Design review: a 72-residue minibinder against UPF0434 protein COR54_18745

Target, the bacterial UPF0434 protein COR54_18745 (possibly one domain of it): MTIDAELLKILACPESKKPLAYFREEGFLFCPDSRLKYPVKDGVPVLIVEEAERLDEASASTLEKRARESGLL
Starting binder: SNGKKVPLAKFLKSDKFIELVKKAAKKNGKDPDKAKEYADKIRDLLQKHFGDRVKTLSEDAIDVMVDNALKQ

Modelled complex:
Amino acid sequence: MTIDAELLKILACPESKKPLAYFREEGFLFCPDSRLKYPVKDGVPVLIVEEAERLDEASASTLEKRARESGLL
Amino acid sequence: SNGKKVPLAKFLKSDKFIELVKKAAKKNGKDPDKAKEYADKIRDLLQKHFGDRVKTLSEDAIDVMVDNALKQ
Repeated sequence: MTIDAELLKILACPESKKPLAYFREEGFLFCPDSRLKYPVKDGVPVLIVEEAERLDEASASTLEKRARESGLL
Repeated sequence: SNGKKVPLAKFLKSDKFIELVKKAAKKNGKDPDKAKEYADKIRDLLQKHFGDRVKTLSEDAIDVMVDNALKQ
């Protein structure tokens, strides 16, 4: 159901090469640098840029704030 | 990415994957002569979590994850 800690340690955004924030309850990984959301389906991340949701600046900024306040970055 | 489907298990056993691991080991100050040993560990980790599921990782994703695994 969730990504375990061993895997989470090595994940990064395939586009930007930068860290990902794991929103566990919402089921996605977010990269602030690329503004991409990657789905997590049954604990399996889908790290394919072409299938990721790209957020506008305002939405990405809001989500980055949430990630930092929650210690996900 | 290439746009071609390659089963994850097949890619992780390929010479391309071994060379990727060797390059990442050298970049991160690890012994490149141990590349097969590192590759075995990384392959086990990735297969445990991704299995043979329909395309969940691009080659770019595998590249960055291998690099992160060898950054210790």

The site joins a helical face of the target, carrying E6, L7 and I10, to loops that include D4, L11 to P14, K17 and V44 to L47. It is mostly greasy, with a few charges at its edges and exposed backbone around P45 and L47. The starting binder covers it with helix 3, a loop, strand 2 and helix 4. All structures and outcomes below are computed; none was measured in an assay. Each variant was built on the working design, meaning the best design so far, and compared with it.

1. R53V/N68Y changed a loop residue and a helix 4 residue of the binder. Predicted affinity class: strongly compromised, so the working design stayed as it was. In that design R53 lay against target V44, while the N68 side chain hydrogen-bonded to the backbone of I10 and also rested on I10. The variant's modelled pose was too uncertain to read contacts from, so the contacts cannot explain the drop or divide it between the two edits.

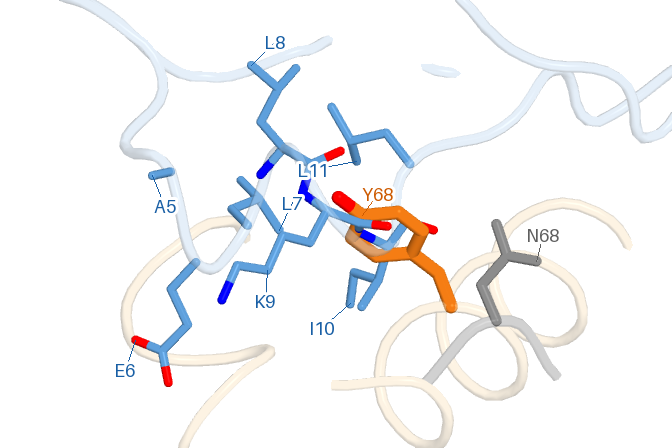
N68Y in close-up, with the old side chain gray, the new one orange and target residues blue, among them E6, L7, I10 and L11. Here and below, any dashes link polar atoms that lie close in one sampled model; the discussion ignores those that don't recur across predictions.

2. R53M/A69M put methionine in the same loop and near the end of helix 4. Against the working design, the predicted standing was behind it, and the edits were dropped. M53 still touched V44, and M69 made fuller contact with I10 than A69 had. Elsewhere, binder H49 lost both its hydrogen bond to D4 and its packing there. That lost polar contact may have outweighed the added greasy one, though the edits were not separated.

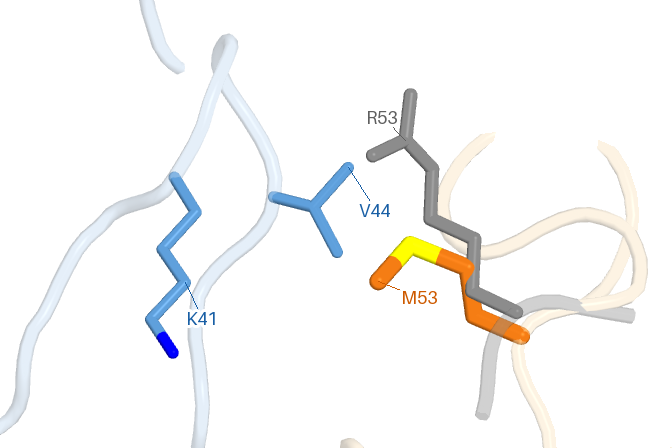
R53M in close-up, with target residues K41 and V44.

3. A9K/V64L paired a helix 1 edit with one in helix 4. The variant was predicted to be more potent at binding the target, and it became the working design. Residue 9 had no steady target contact before or after. V64 had packed on A12 and K17; L64 kept both and added P14. The longer greasy side chain probably covers this patch better, but A9K came along with it, so the gain belongs to the pair.

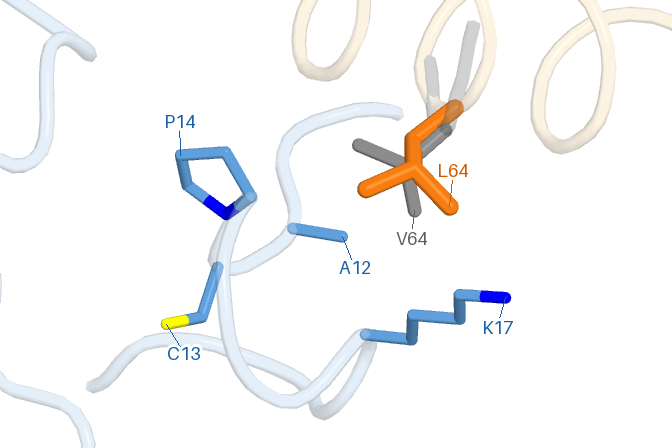
V64L in close-up, with target residues A12, C13, P14 and K17.

4. L64I/M65L reshaped two neighboring greasy residues in helix 4. Predicted affinity class: heavily compromised, and neither edit was kept. I64 held P14 and K17 but lost A12, while L65 touched I10 and L11 just as M65 had. A branched side chain may fit less well at 64, yet one lost contact seems too little to account for so large a fall.

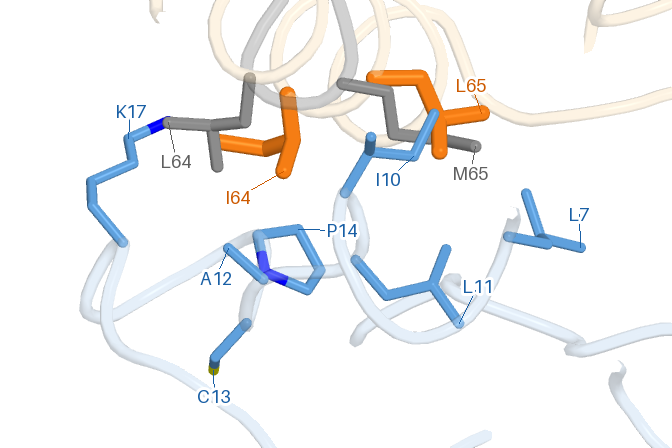
L64I and M65L in close-up, with target residues including I10, L11, A12, P14 and K17.

5. K55R/L64R placed arginines in the loop before strand 2 and in helix 4. The variant stood far behind the working design in the predictions, and the design went forward unchanged. K55 had only grazed I48, and R55 had no steady contact. At 64, leucine's packing on A12, P14 and K17 shrank to K17 alone. A positive side chain facing a target lysine, where a greasy one had been, is a likely part of the problem.

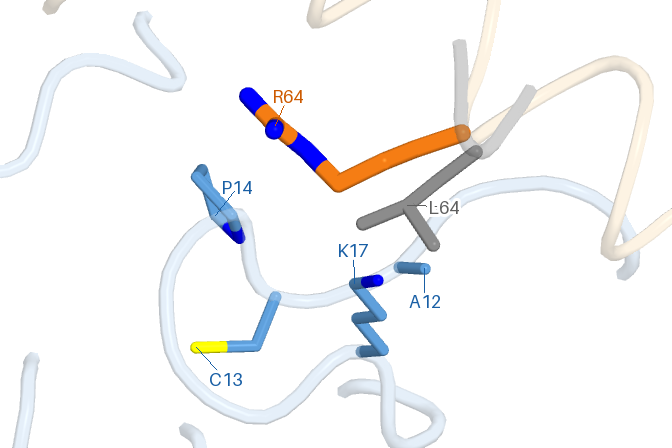
L64R in close-up, with target residues A12, C13, P14 and K17.

6. K55F put a large aromatic ring in the loop before strand 2. It was predicted to make the binder less potent, and K55 was retained. The lysine had barely met I48; the phenylalanine barely met V44. Other contacts actually grew: the H49 side chain hydrogen-bonded to the backbone of T2 and packed on I3, and R53 reached M1. The contacts do not explain the loss.

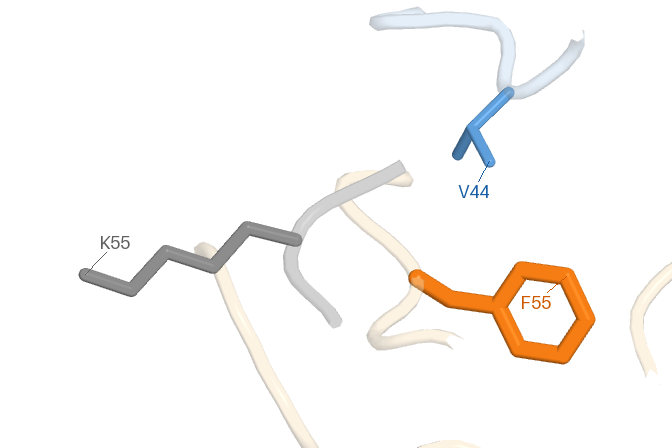
K55F in close-up, with target residue V44.

7. K48T/M65L combined a helix 3 edit with one in helix 4. Predicted affinity class: severely compromised, and the working design was kept. K48 had formed a salt bridge with target E6, and T48 had no steady contact. L65 again held I10 and L11, and A69 newly packed on I10. Losing the charge pair with E6 is a plausible cause, but M65L was present too, so its share is unknown.

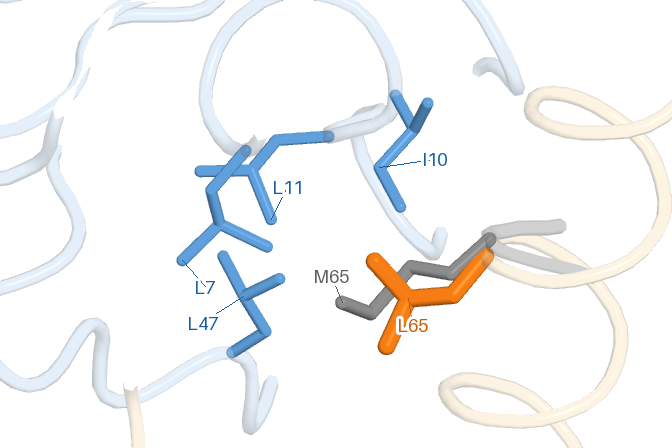
M65L in close-up, with target residues L7, I10, L11 and L47.

8. R53P/S58K altered the loop and strand 2. The variant was predicted to fall far short of the working design, and both edits were discarded. P53 lost the contact with V44. S58 had hydrogen-bonded to L47 through both backbone and side chain; K58 instead made a salt bridge with E50. T56 also lost its backbone pairing with L47 and its packing on V44, and L57 came off L47. The new charge pair probably could not repay the loss of so much strand contact.

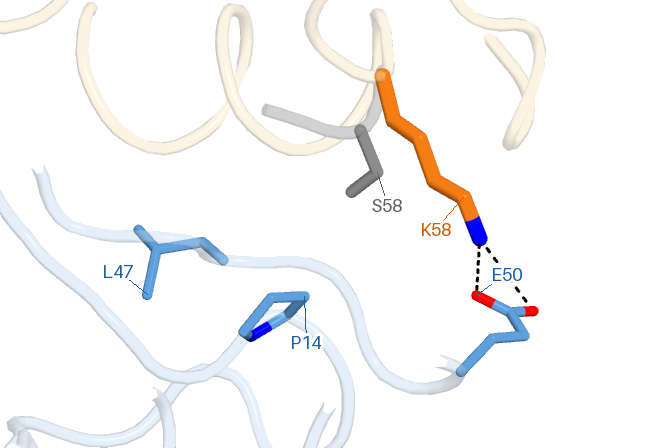
S58K in close-up, with target residues P14, L47 and E50.

9. T56D/L57Q made two adjacent strand 2 residues more polar. The binder was predicted to be more potent, and this variant became the working design. T56 had packed on V44 and V46 and paired with L47 through its backbone; D56 only grazed I48. L57 had packed on L47, and Q57 kept that while its side chain hydrogen-bonded to the backbone of P45 and L47. S58 lost its bonds to L47 and L45 lost I10, but H49 gained a hydrogen bond to E6, R53 one to the backbone of D42, and V54 packing on V44. Glutamine's ability to bond with exposed backbone, which leucine lacks, may have helped, though the edits were not tested apart.

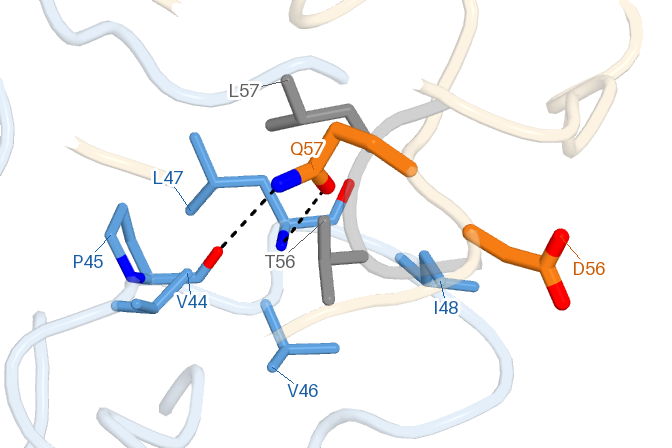
T56D and L57Q in close-up, with target residues V44, P45, V46, L47 and I48.

10. G3R/L64M joined a loop edit near the start of the chain to another helix 4 edit. Predicted affinity class: badly compromised, with nothing carried forward. On paper the contacts improved. R3 formed a salt bridge with E15, packed on E15 and V49, and hydrogen-bonded to the backbone of P14, where G3 had only brushed E50. M64 touched A12, C13, P14 and K17, against A12 and K17 for L64. R53 lost its bond to the backbone of D42, but that alone hardly explains the size of the drop.

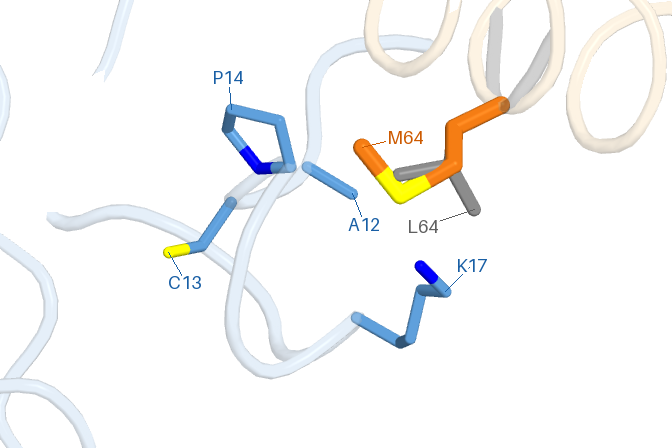
L64M in close-up, with target residues A12, C13, P14 and K17.

11. H49Y/D60V changed helix 3 and the start of helix 4. The variant was predicted to match the working design, which was left as it stood. H49 had hydrogen-bonded to E6 and packed on L7. Y49 bonded to both D4 and E6 and packed on D4, E6 and L7. V60 touched P14, as D60 had. Tyrosine appears tolerated beside these acids, perhaps because it too is aromatic and can hydrogen-bond, although one edit could be masking the other.

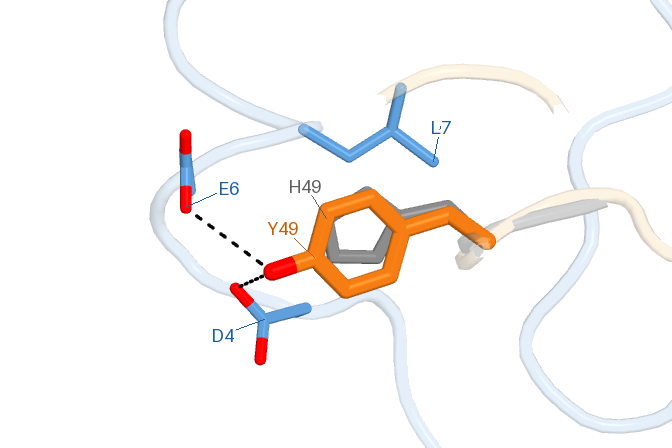
H49Y in close-up, with target residues D4, E6 and L7.

12. H49Q tested the same helix 3 position alone. The predictions placed it behind the working design, and H49 was kept. The glutamine side chain hydrogen-bonded to the backbone of T2, D4 and G43 and packed on I3 and L7, but gave up the bond to E6. More hydrogen bonds did not bring a better prediction. Losing the aromatic ring, which both histidine and tyrosine have, is one possible reason.

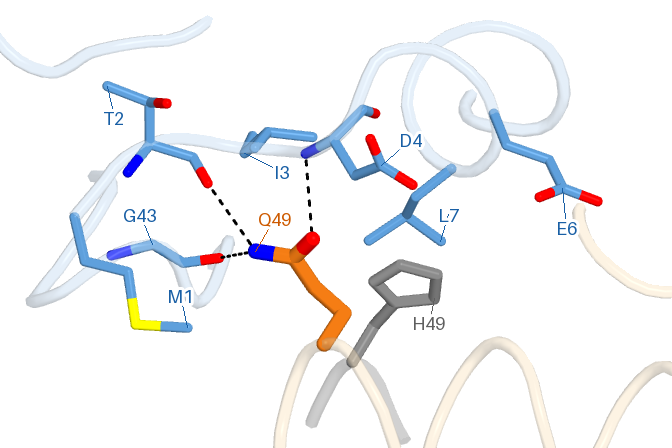
H49Q in close-up, with target residues including T2, I3, D4, E6, L7 and G43.

13. K55A/L64A cut two side chains down to alanine. The binder was predicted to be less potent, and the edits were set aside. Residue 55 went from no steady contact to grazing V44. A64 merely skimmed I10, A12 and K17, where L64 had packed on A12 and K17. V54 lost V44 and Q57 lost its packing on L47, while L45 regained I10, and S58 and N68 gained hydrogen bonds to the backbone of L47 and L11. Alanine is probably too small to fill the space at 64.

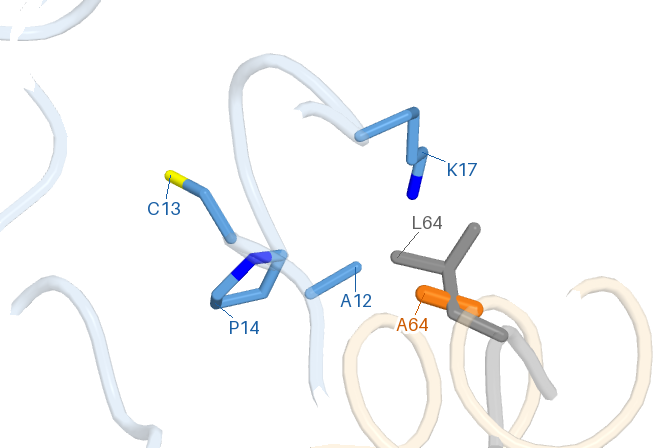
L64A, from the variant that also carried K55A, in close-up with target residues A12, C13, P14 and K17.

14. D60I/A61M enlarged two greasy or edge positions at the start of helix 4. Predicted affinity class: compromised, and D60 and A61 remained. I60 only grazed P14, on which D60 had packed. M61 packed on P14 as well as L47, more than A61 had managed. L45 reached I10 and S1 hydrogen-bonded to E50, but Q57 lost its packing on L47 and both backbone bonds, to P45 and L47. The added bulk may have disturbed Q57, at a cost greater than the new contacts repaid.

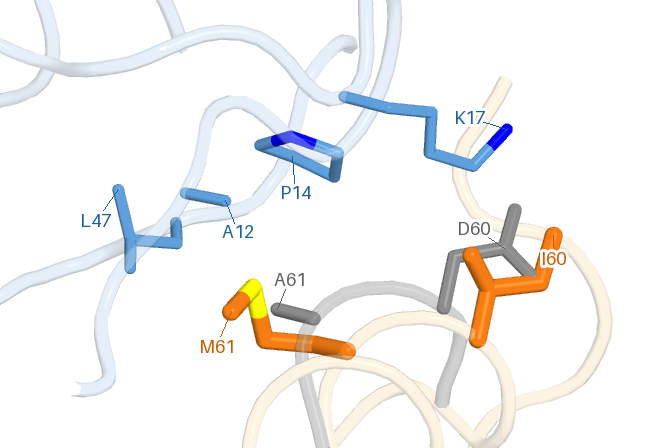
D60I and A61M in close-up, with target residues A12, P14, K17 and L47.

15. Q47I replaced a polar helix 3 residue with a greasy one. It was predicted to underperform the working design and went no further. Neither side chain had a steady target contact, and the only recorded change was that L64 gained packing on P14. The contacts therefore give no reason for the loss.

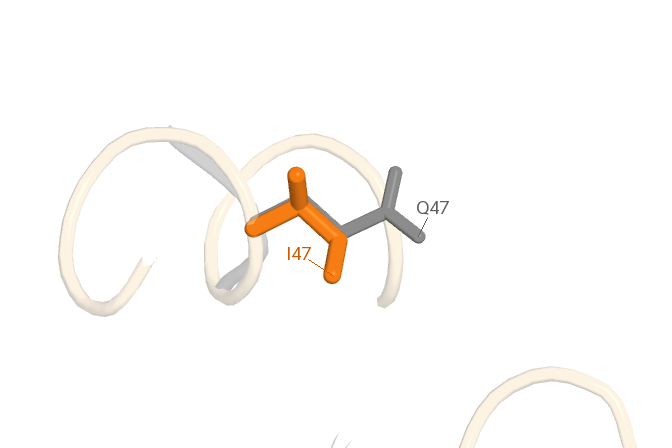
Q47I in close-up, with no target residue near enough to be drawn.

16. L45K/A69G changed helix 3 and the end of helix 4. The binder was predicted to be much less potent, and the working design was retained. L45 had packed on E6; K45 packed on I10 and formed no salt bridge with E6. G69 grazed I10 just as A69 had. L46 gained I10 and K55 gained V44, while H49 switched its hydrogen bond from E6 to D4, V54 lost V44 and Q57 lost its packing on L47. A charged side chain is likely a poor match for greasy I10.

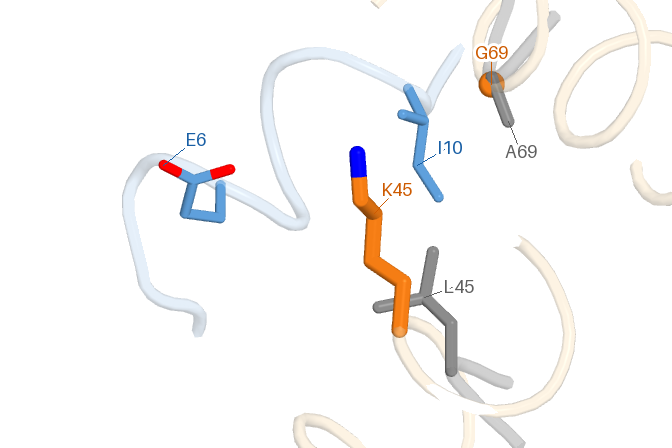
L45K and A69G in close-up, with target residues E6 and I10.

17. L45F set an aromatic ring at the same helix 3 position. Predicted affinity class: improved, and F45 entered the working design. Leucine had packed on E6 alone, while phenylalanine packed on E6, L7 and I10. H49 lost its hydrogen bond to E6, evidently a tolerable price. With only one edit made, the gain can be assigned to F45, whose larger greasy surface probably covers the helical face better.

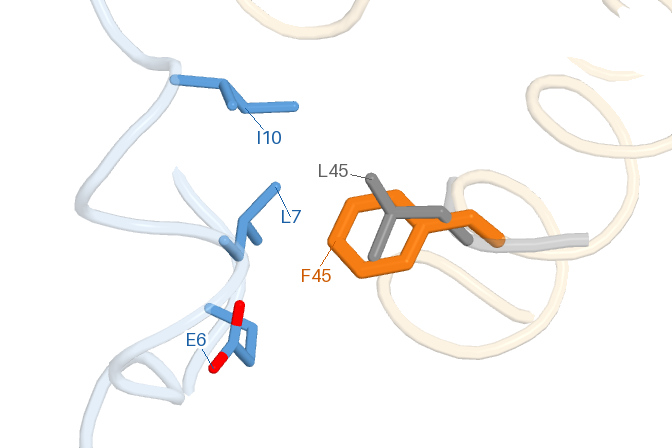
L45F in close-up, with target residues E6, L7 and I10.

18. L64A shortened the helix 4 side chain with no other edit. The variant was predicted to trail the working design, so L64 stayed. Leucine had packed on A12 and K17; alanine barely reached them or I10. No other contact changed, which points to the lost greasy bulk as the likely cause.

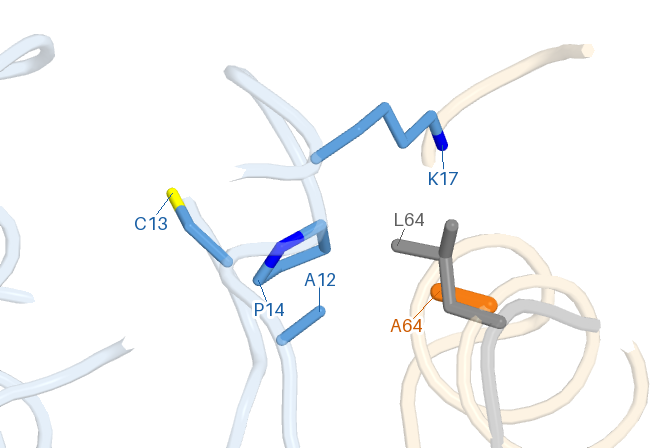
L64A, made as a single edit, in close-up with target residues A12, C13, P14 and K17.

19. Q57F put an aromatic ring in strand 2. It was predicted to make the binder less potent, and Q57 was kept. The glutamine side chain had hydrogen-bonded to the backbone of P45 and L47 and packed on L47; F57 packed only on P45. H49 gained a hydrogen bond to D4 but lost its packing there, S58 gained a bond to the backbone of L47, and R53 lost its packing on D42 and V44. Phenylalanine cannot replace glutamine's side-chain hydrogen bonds, which probably matters here.

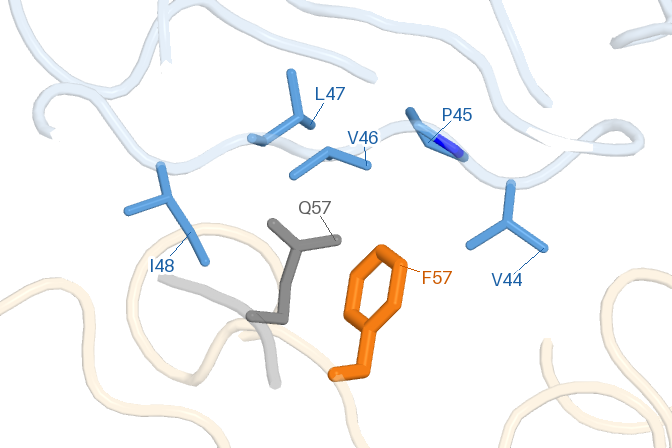
Q57F in close-up, with target residues V44, P45, V46, L47 and I48.

The best design overall is therefore the working design after L45F. It carries A9K, L45F, T56D, L57Q and V64L, and is predicted to bind far better than the start.

Final binder: SNGKKVPLKKFLKSDKFIELVKKAAKKNGKDPDKAKEYADKIRDFLQKHFGDRVKDQSEDAIDLMVDNALKQ

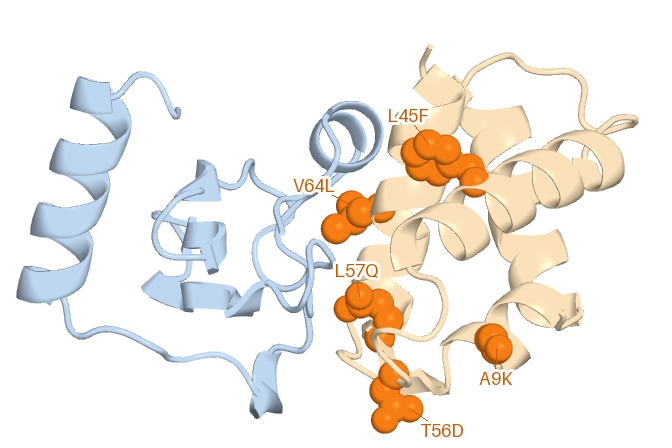
The whole final complex, with the target pale blue, the binder pale orange, and the side chains that differ from the start as orange spheres.

For this target, the predictions favor a binder with a greasy core and a few well-placed polar groups. Position 45 should be large and greasy to cover E6, L7 and I10: phenylalanine beat leucine, and lysine did badly in a paired variant. Position 64 favors leucine over A12 and K17. Alanine lost ground alone, and isoleucine, arginine and methionine all fell in pairs, the methionine without a clear reason.

Position 57 wants a side chain that can hydrogen-bond to the exposed backbone of P45 and L47. Glutamine did this in the final model and phenylalanine did not, though glutamine's original gain was shared with T56D. Position 49 seems to prefer an aromatic side chain that can also hydrogen-bond near D4 and E6; histidine is the safe choice, and tyrosine remains open. K48 is worth keeping for its possible charge pairing with E6, and K5 for its modelled salt bridge with E51.

Other positions call for caution. R53, which touches D42 and V44 in the final model, lost in every replacement tried, always alongside another edit. M65 and N68, which cover I10 and L11, have similarly entangled evidence. A61 sits against P14 and L47, where added bulk came with a loss. At 55, phenylalanine lost even alone. Above all, avoid charge or missing bulk over the greasy patches, and do not judge an edit by its number of contacts: several variants gained contacts and were still predicted to be worse.